# Changing a nanobody against XCC3184

The target is the macro domain-containing protein XCC3184 from Xanthomonas campestris pv. campestris.

Target sequence: MRIEVWQGDITQLDVDVIVNAANESLLGGGGVDGAIHRAAGPRLLEACEALPEVRPGVRCPTGEIRITDGFDLKARHIFHTVGPVWRDGKHNEPEQLANCYWQSLKLAEQMMLHSIAFPAISCGIYGYPLYQAARIAVTETRDWQRSHKVPKHIVLVAYNEATYKAYHQALATQETAAA

Starting nanobody, numbered sequentially along its chain: AVQLQASGGGFVQPGGSLRLSCAASGFTSPNNFFNWFRQAPGKEREFVSEINYDGGYTYYADSVKGRFTISRDNSKNTVYLQMNSLRAEDTATYYCAKFDKGGGGGRPDVYWGQGTQVTVSS

Modelled complex:
Amino acid sequence: MRIEVWQGDITQLDVDVIVNAANESLLGGGGVDGAIHRAAGPRLLEACEALPEVRPGVRCPTGEIRITDGFDLKARHIFHTVGPVWRDGKHNEPEQLANCYWQSLKLAEQMMLHSIAFPAISCGIYGYPLYQAARIAVTETRDWQRSHKVPKHIVLVAYNEATYKAYHQALATQETAAA
Amino acid sequence: AVQLQASGGGFVQPGGSLRLSCAASGFTSPNNFFNWFRQAPGKEREFVSEINYDGGYTYYADSVKGRFTISRDNSKNTVYLQMNSLRAEDTATYYCAKFDKGGGGGRPDVYWGQGTQVTVSS
């Protein structure tokens, strides 16, 4: 059982599943979403287009998950999740972000996927404050592994040094708070 | 209803080969993938191999790469696992599973076949 903080490109990871920080349409975007679509190849967009809309323009509501193949990625699957757009933290954003992690972990367990990699969900153009988001990511993944055996390997992917430091600060803070 | 039947297990000497089959009734959705898993006594069930719905993407656990080959024949609704260069540590009950990626709420439909025993012993 381990949680790894890794600085690098999530699209290069050889894990059972990578999580995509998507928008509700699931039709691609910038940032990590764009990088995943480019690395997975054009069949990813075709698969996303085939997913049913639950309402006009929405294939995946905020806090939910949708699954596609990994296609040309090393990862076997992609979990598309939509994190909250940050407003002021008083519009249920912390709970919605926590749910993205928890639902992804629950689904990985149901599919017997032993390794999962997460980007910093909502920390790009969605504006979630980096340290607060990192604390949620660390909390949810640690709490999951304390009570569940799958996935055994969780990777928190930091695209840049600021995110890498935020994850490590969150890990250190929770270790001292447990005392 | 989707029904999966795994077959082809048996008793074989180290270095031998077996071919497992998994016939799947109700073989209808392009949003699915098929897995082989195995479980030895006293151990957790472990991933062996996976193939997507059209066979374009295949995956293997490191412990079986180069020795096992997953394939499918869509005209027969059957997934195969060709197991070569078998070793004692490959001894397990082998299960096929179909995962349907499902709609909203993130819950896949999972269909398991009955297991087939593979025993590798001199």

The structures and binding effects described here, however plausible, are computed rather than measured.

## Y53→S and Y57→K

Binder Y53 grazes target R43, while binder Y57 rests on target F71 and hydrogen-bonds to D72. Would Y53→S and Y57→K disrupt binding?

No, predicted binding improves, and this mutant becomes the parent. S53 brushes target D69, and K57 hydrogen-bonds to the target backbone at F71 and L73. Lysine's amine probably suits that loop's carbonyls, though either change could be responsible.

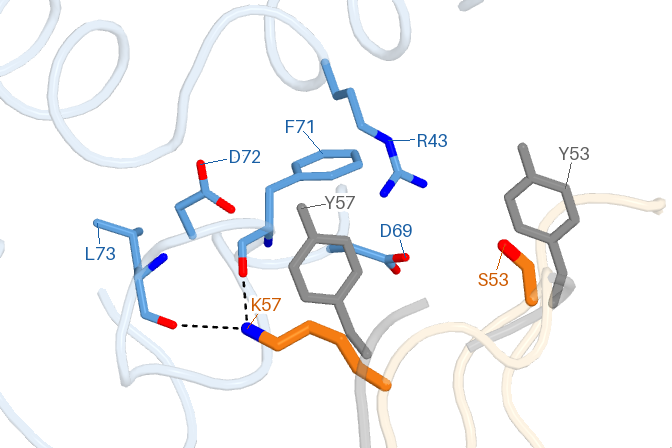
Y57→K and Y53→S near target R43, D69, F71 and L73, with old side chains gray, new ones orange and target residues blue. In every panel, a dashed line is a polar contact in that particular model; the discussion ignores those that don't recur across predictions.

## S53→Y, K57→E, K101→Y and V110→L

Binder S53 and K57 meet the target's D69–L73 stretch, K101 touches target I67 and T68 and pairs with D69, and V110 touches target Q110. Where does this mutant stand against the parent?

Far behind in predicted binding, with no reliable pose. Glutamate cannot donate lysine's hydrogen bonds, which may contribute.

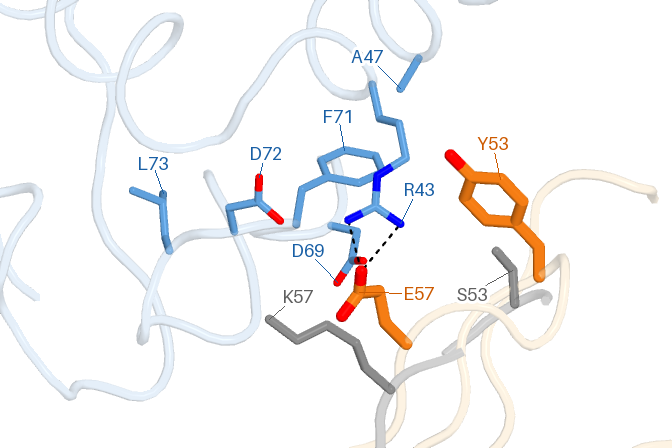
K57→E and S53→Y near target R43, D69, F71 and L73.

## S53→Y, G56→R, K57→E and K101→R

Binder G56 has no steady partner, while S53, K57 and K101 line the target's I67–L73 stretch. Do these changes compromise binding?

Yes, severely in the prediction, and no dependable pose emerges. S53→Y and K57→E recur from the previous mutant, making them suspects, though neither is isolated.

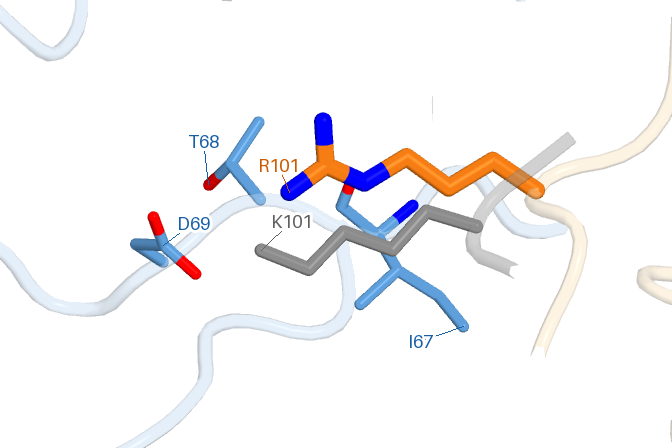
K101→R beside target I67, T68 and D69.

## E50→N, D54→L, G103→V and G105→V

Binder E50 and D54 form salt bridges with target R76 and R43 respectively, and both glycines skim target P52. Assuming all four are replaced, is binding predicted to drop?

Yes, steeply, and the nanobody's placement becomes uncertain. Removing the acidic partners of both arginines is a plausible cause.

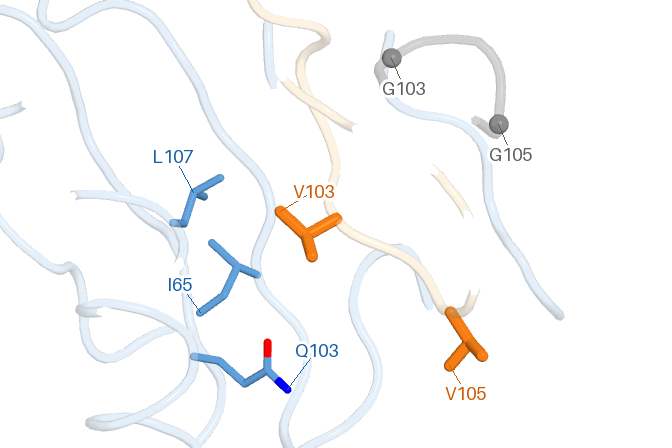
G103→V and G105→V near target I65, Q103 and L107, with the parent overlaid on the new pose.

## E50→D, N52→K, D54→Y and Y59→Q

Binder E50 and Y59 lie against target R76, N52 grazes target D69, and D54 pairs with target R43. Is binding preserved in this mutant?

No, predicted binding is greatly reduced, with no trustworthy pose. Aspartate may be too short to replace E50, and tyrosine lacks D54's charge.

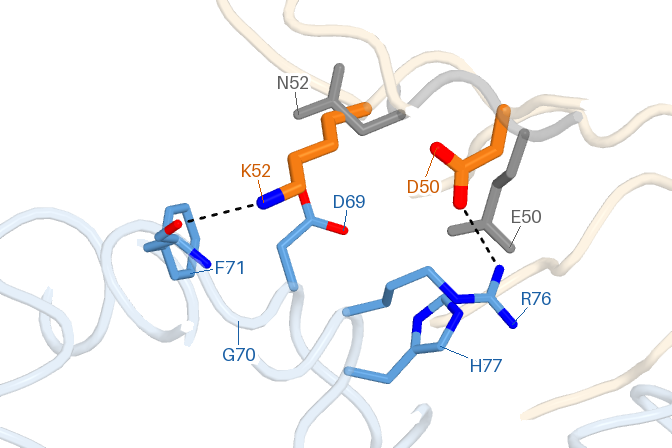
E50→D and N52→K near target D69, R76 and H77.

## N31→R, F33→P, K57→Y and G106→S

Binder F33 covers target D69 and H77, K57 bonds to the target backbone, and N31 and G106 lack steady partners. Would you expect these changes to destabilise the complex?

Yes, the modelled complex is less stable. R31 and S106 stay unengaged, and P33 only grazes F33's former partners. Y57 hydrogen-bonds to target R43 and D72, perhaps a poor exchange for lysine's backbone bonds.

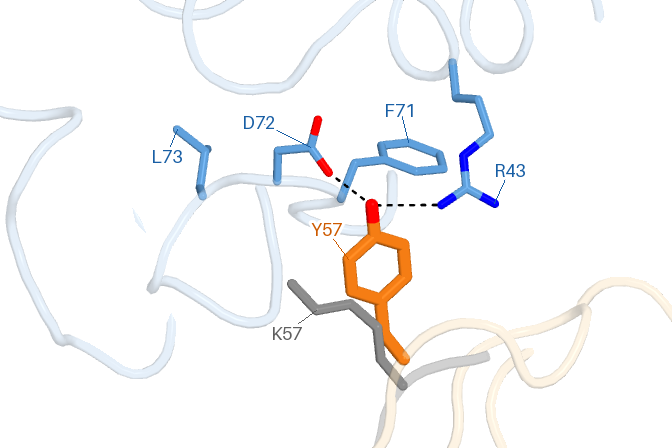
K57→Y among target R43, F71, D72 and L73.

## S29→F, F33→P, K101→S and G106→L

Binder S29 and G106 make no lasting contact, F33 meets target D69 and H77, and K101 forms a salt bridge with target D69. Would these changes disrupt binding?

No, they enhance predicted binding, and all four enter the parent. F29 rests on target P52, P33 on target H77, and L106 brushes target R66. S101 makes a backbone-to-backbone hydrogen bond with target I67, and binder S53's backbone now bonds to target D69. Smaller residues at 33 and 101 may let the chains approach more closely.

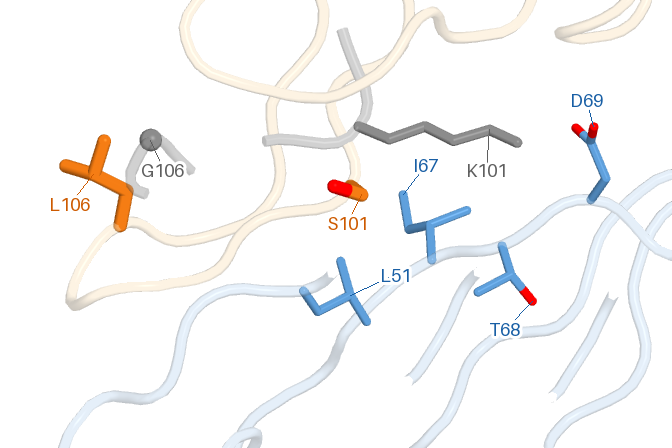
K101→S and G106→L with target L51, I67, T68 and D69.

## N31→R and R107→S

Binder N31 has no steady contact, and R107 just reaches target Q103. Where do these changes leave the mutant?

About level in predicted binding, so the parent stays. Neither new residue engages the target, suggesting that both positions are peripheral.

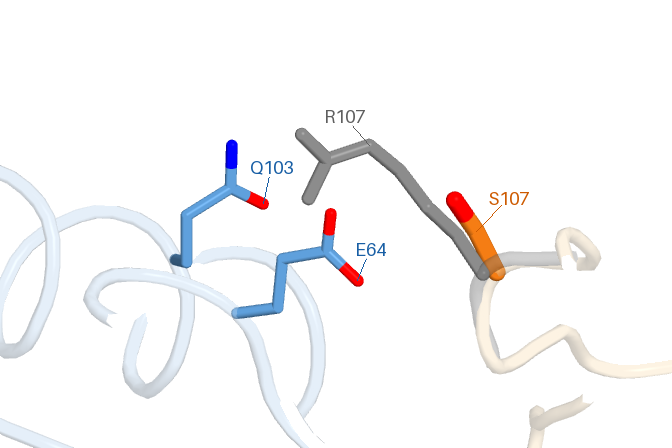
R107→S near target E64 and Q103.

## K57→Y, F99→Y, G103→Q and V110→L

Binder K57 bonds to the target backbone, and G103 skims target P52 and R66. Binder F99 and V110 share target M111, also touching H77 and Q110 respectively. Does replacing them compromise binding?

Yes, predicted binding falls sharply, and the pose shifts. Y57 bonds to target R43 and D72, Y99 bonds to target M111's backbone, L110 meets target M111 and M112, and Q103 finds no partner. These contacts apparently cannot offset those lost by binder P33, S53 and K57.

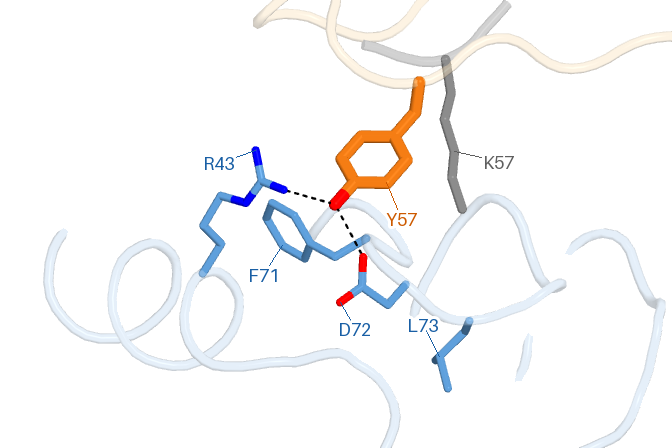
K57→Y beside target R43, F71, D72 and L73.

## K57→R, G102→M, G104→L and V110→Y

Binder K57 holds the target backbone, both glycines graze target R66 and the L51–V54 loop, and V110 meets target Q110 and M111. With these changes, is binding predicted to drop?

Yes, by a wide margin. R57 keeps the backbone bonds, M102 touches target P52, Y110 bonds to target M111's backbone, and L104 loses contact. The pose shifts, possibly because of added bulk in CDR3, the nanobody's third binding loop.

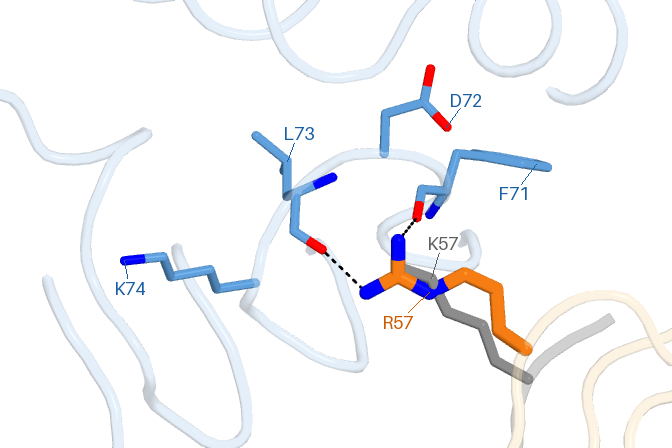
K57→R beside target F71, D72, L73 and K74.

## S53→H, G104→L, G105→L and P108→L

Binder S53 hydrogen-bonds to target D69, both glycines brush target V54, and P108 nestles against target I65, I67 and L107. Does binding survive these changes?

No, it is predicted to be far weaker, and the pose is unresolved. Three leucines may distort a loop that relies on glycine's flexibility and proline's bend.

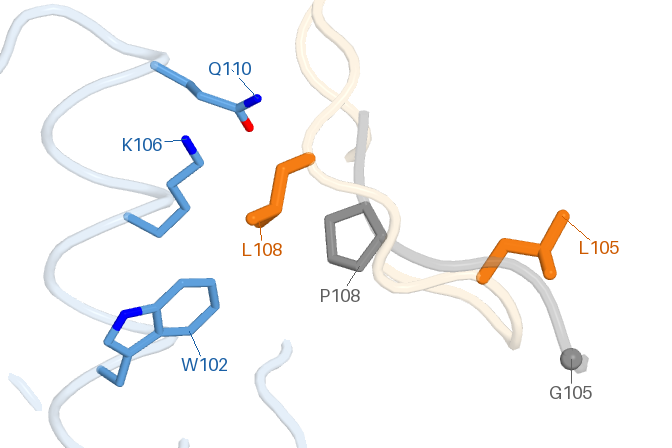
P108→L and G105→L near target W102, K106 and Q110, with the parent overlaid on the new pose.

## P30→R, S53→T, S101→A and L106→G

Binder P30 is unengaged, S53 bonds to target D69, S101 bonds to target I67, and L106 grazes target R66. Would you expect this mutant to form a less stable complex?

Yes, computed stability declines. R30 and G106 have no steady partners, and A101 keeps the backbone bond. T53 loses the bonds to target D69, so its extra methyl group may fit poorly.

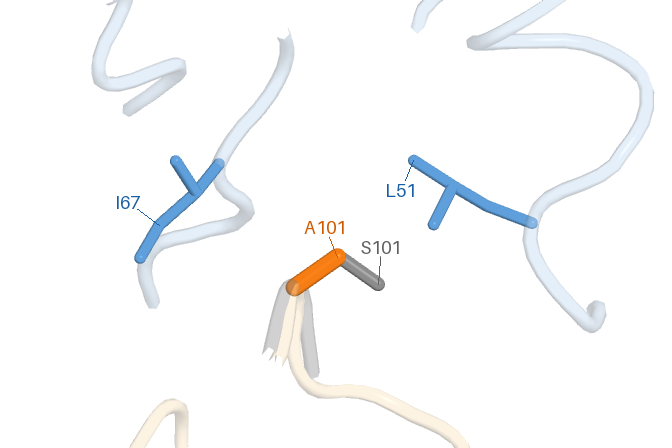
S101→A beside target L51 and I67.

## P30→R, N32→S, F34→W and D109→E

None of these four binder residues steadily touches the target. Would changing them disrupt binding?

No, predicted binding improves, and this mutant becomes the parent. The new residues make no steady contact either, and binder D54 now sits near the like-charged target D69. The contacts do not explain the gain.

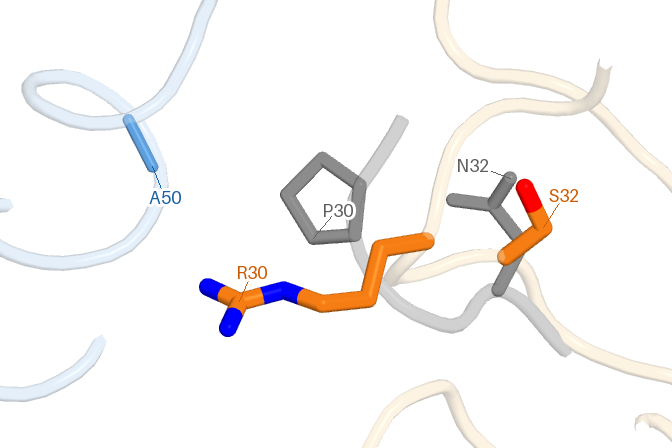
P30→R and N32→S near target A50.

## P33→F, W34→F, S101→Y and V110→L

Binder P33 touches target H77, W34 has no partner, S101 bonds to target I67, and V110 meets target Q110 and M111. How does this mutant compare with the parent?

It trails in predicted binding. In a shifted pose, F33 reaches target I67, H77 and M111, Y101 meets target V54 and R66, and F34 and L110 are unengaged. The rings at 33 and 101 may prevent the close backbone pairing.

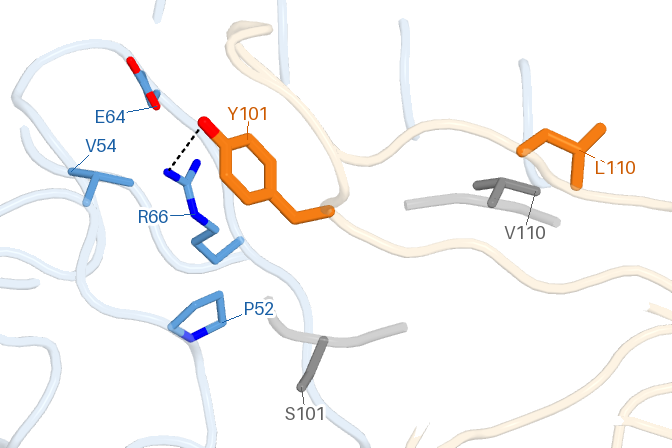
S101→Y and V110→L with target P52, V54, E64 and R66, with the parent overlaid on the new pose.

## S53→R and S101→W

These binder serines hydrogen-bond to target D69 and I67 respectively. Does enlarging them compromise binding?

Yes, the predicted loss is large. R53 lies against target D69, and W101 against target I67, H77 and M111, but the serines' hydrogen bonds disappear. Extra surface seems a poor substitute for them.

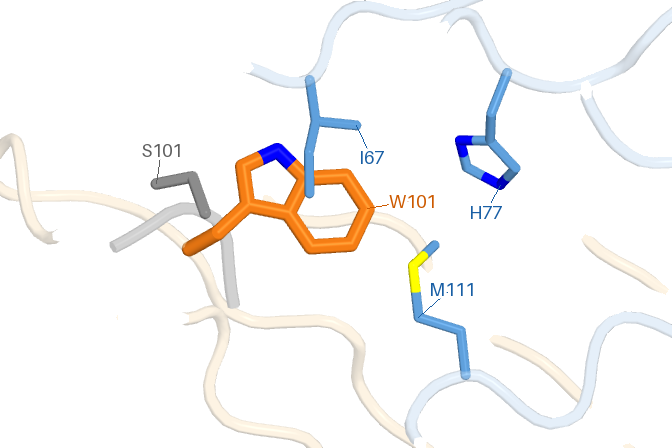
S101→W near target I67, H77 and M111, with the parent overlaid on the new pose.

## N31→R and S101→A

Binder N31 lacks a partner, while S101 pairs with target I67's backbone. Supposing both change, is binding predicted to drop?

No, it stays about level, and the parent is retained. R31 grazes target E46, A47 and A50, and A101 brushes target L51 and I67. Smallness may matter more at 101 than serine's hydroxyl.

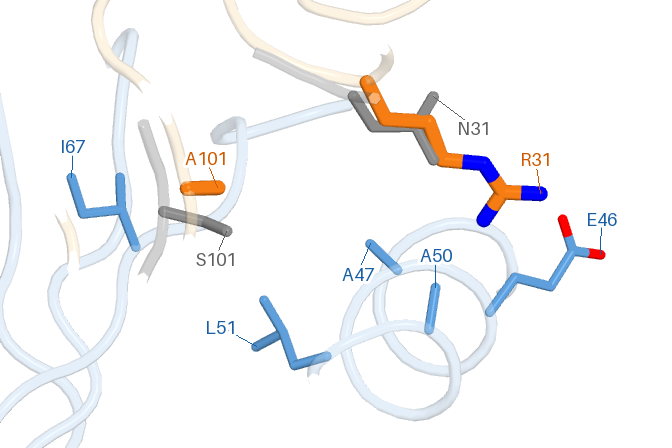
S101→A and N31→R near target E46, A47, A50, L51 and I67.

## P33→Y, S53→N, S101→W and L106→D

Binder P33, S53 and S101 engage target H77, D69 and I67 respectively, and L106 skims target R66. Is binding preserved after these changes?

No, modelled binding is much reduced. Y33 bonds to the target backbone at T68 and D69, and W101 covers target L51, I67 and T68. N53 loses contact and D106 approaches the like-charged target E64, both plausible costs.

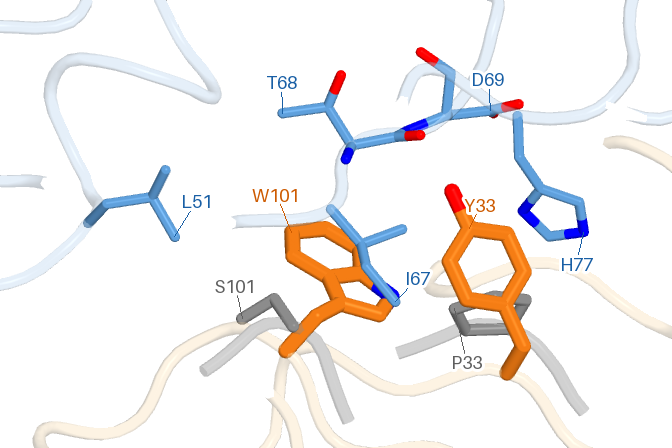
S101→W and P33→Y among target L51, I67, T68, D69 and H77.

## S32→N and L106→S

Binder S32 is unengaged, and L106 only brushes target R66. Would you expect these changes to destabilise the complex?

No, predicted stability is about the same, and the parent stays. N32 finds no partner and S106 still grazes target R66, so leucine's bulk appears dispensable.

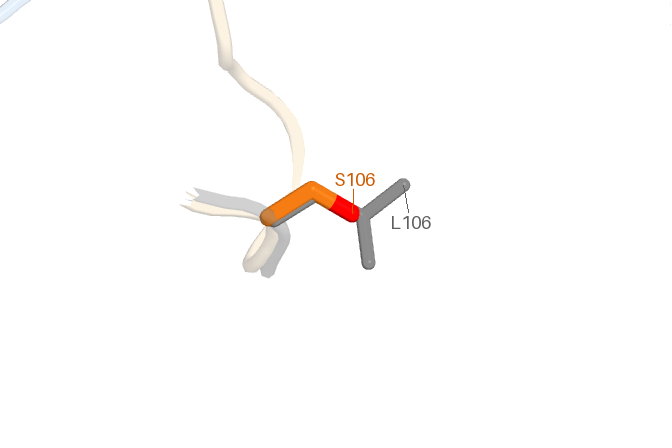
L106→S, with no target residue close enough to be drawn.

## E50→Q, D54→Y, G104→I and V110→I

Binder E50 and D54 pair with target R76 and R43, G104's backbone bonds to target P52 and R66, and V110 touches target Q110 and M111. Would these changes disrupt binding?

Yes, predicted binding is far weaker. Q50 still bonds to target H77, Y54 rests on target R43 and F71, I104 touches target P52, and I110 keeps valine's contacts. Losing both salt bridges and G104's hydrogen bonds probably contributes.

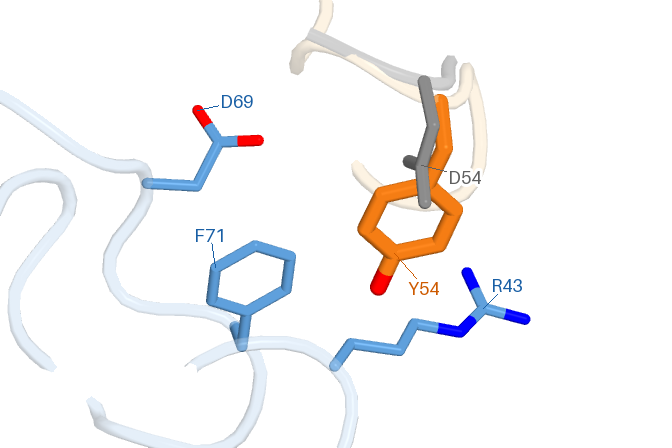
D54→Y near target R43, D69 and F71.

## What does this target want from a binder?

The best design carries S29→F, P30→R, N32→S, F33→P, F34→W, Y53→S, Y57→K, K101→S, G106→L and D109→E. It is predicted to bind far better than the starting nanobody, with a confidently modelled interface.

Its sequence is: AVQLQASGGGFVQPGGSLRLSCAASGFTFRNSPWNWFRQAPGKEREFVSEINSDGGKTYYADSVKGRFTISRDNSKNTVYLQMNSLRAEDTATYYCAKFDSGGGGLRPEVYWGQGTQVTVSS

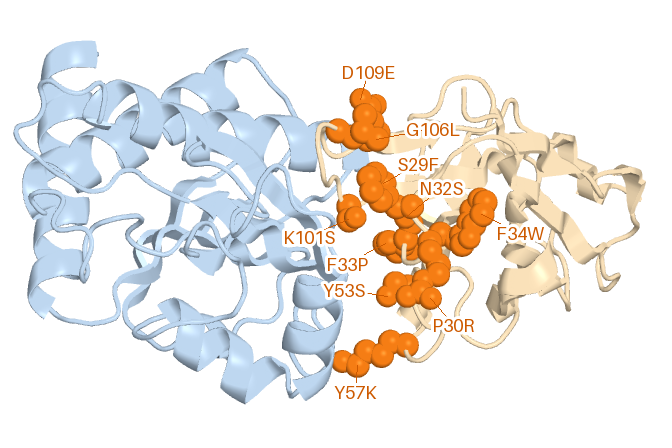
The final complex, with the target pale blue, the binder pale orange and side chains that differ from the start as orange spheres.

Because changes always come in groups, each position's preference is an inference. In the binder's second loop, the predictions favor polar partners: acidic E50 and D54 for target R76 and R43, a small hydrogen-bonding S53 for target D69, and K57 as a donor to the target backbone at F71 and L73.

Elsewhere they favor nonpolar contact. Binder F29 meets target P52, P33 and F99 meet target H77, and F99 and V110 meet target M111. Binder P108 fits against target I65, I67 and L107, while framework residues F37, R45 and W112 surround target M112. Serine or alanine at binder 101 and glycine at 104 appear to let CDR3 lie close to the target, whereas binder positions 31, 32, 106 and 107 tolerate some variation.

The predictions disfavor mutants that remove the binder's acids at 50 and 54, enlarge S53, replace K57, put an aromatic ring at 101, or fill the glycines from 102 to 105 with bulky side chains.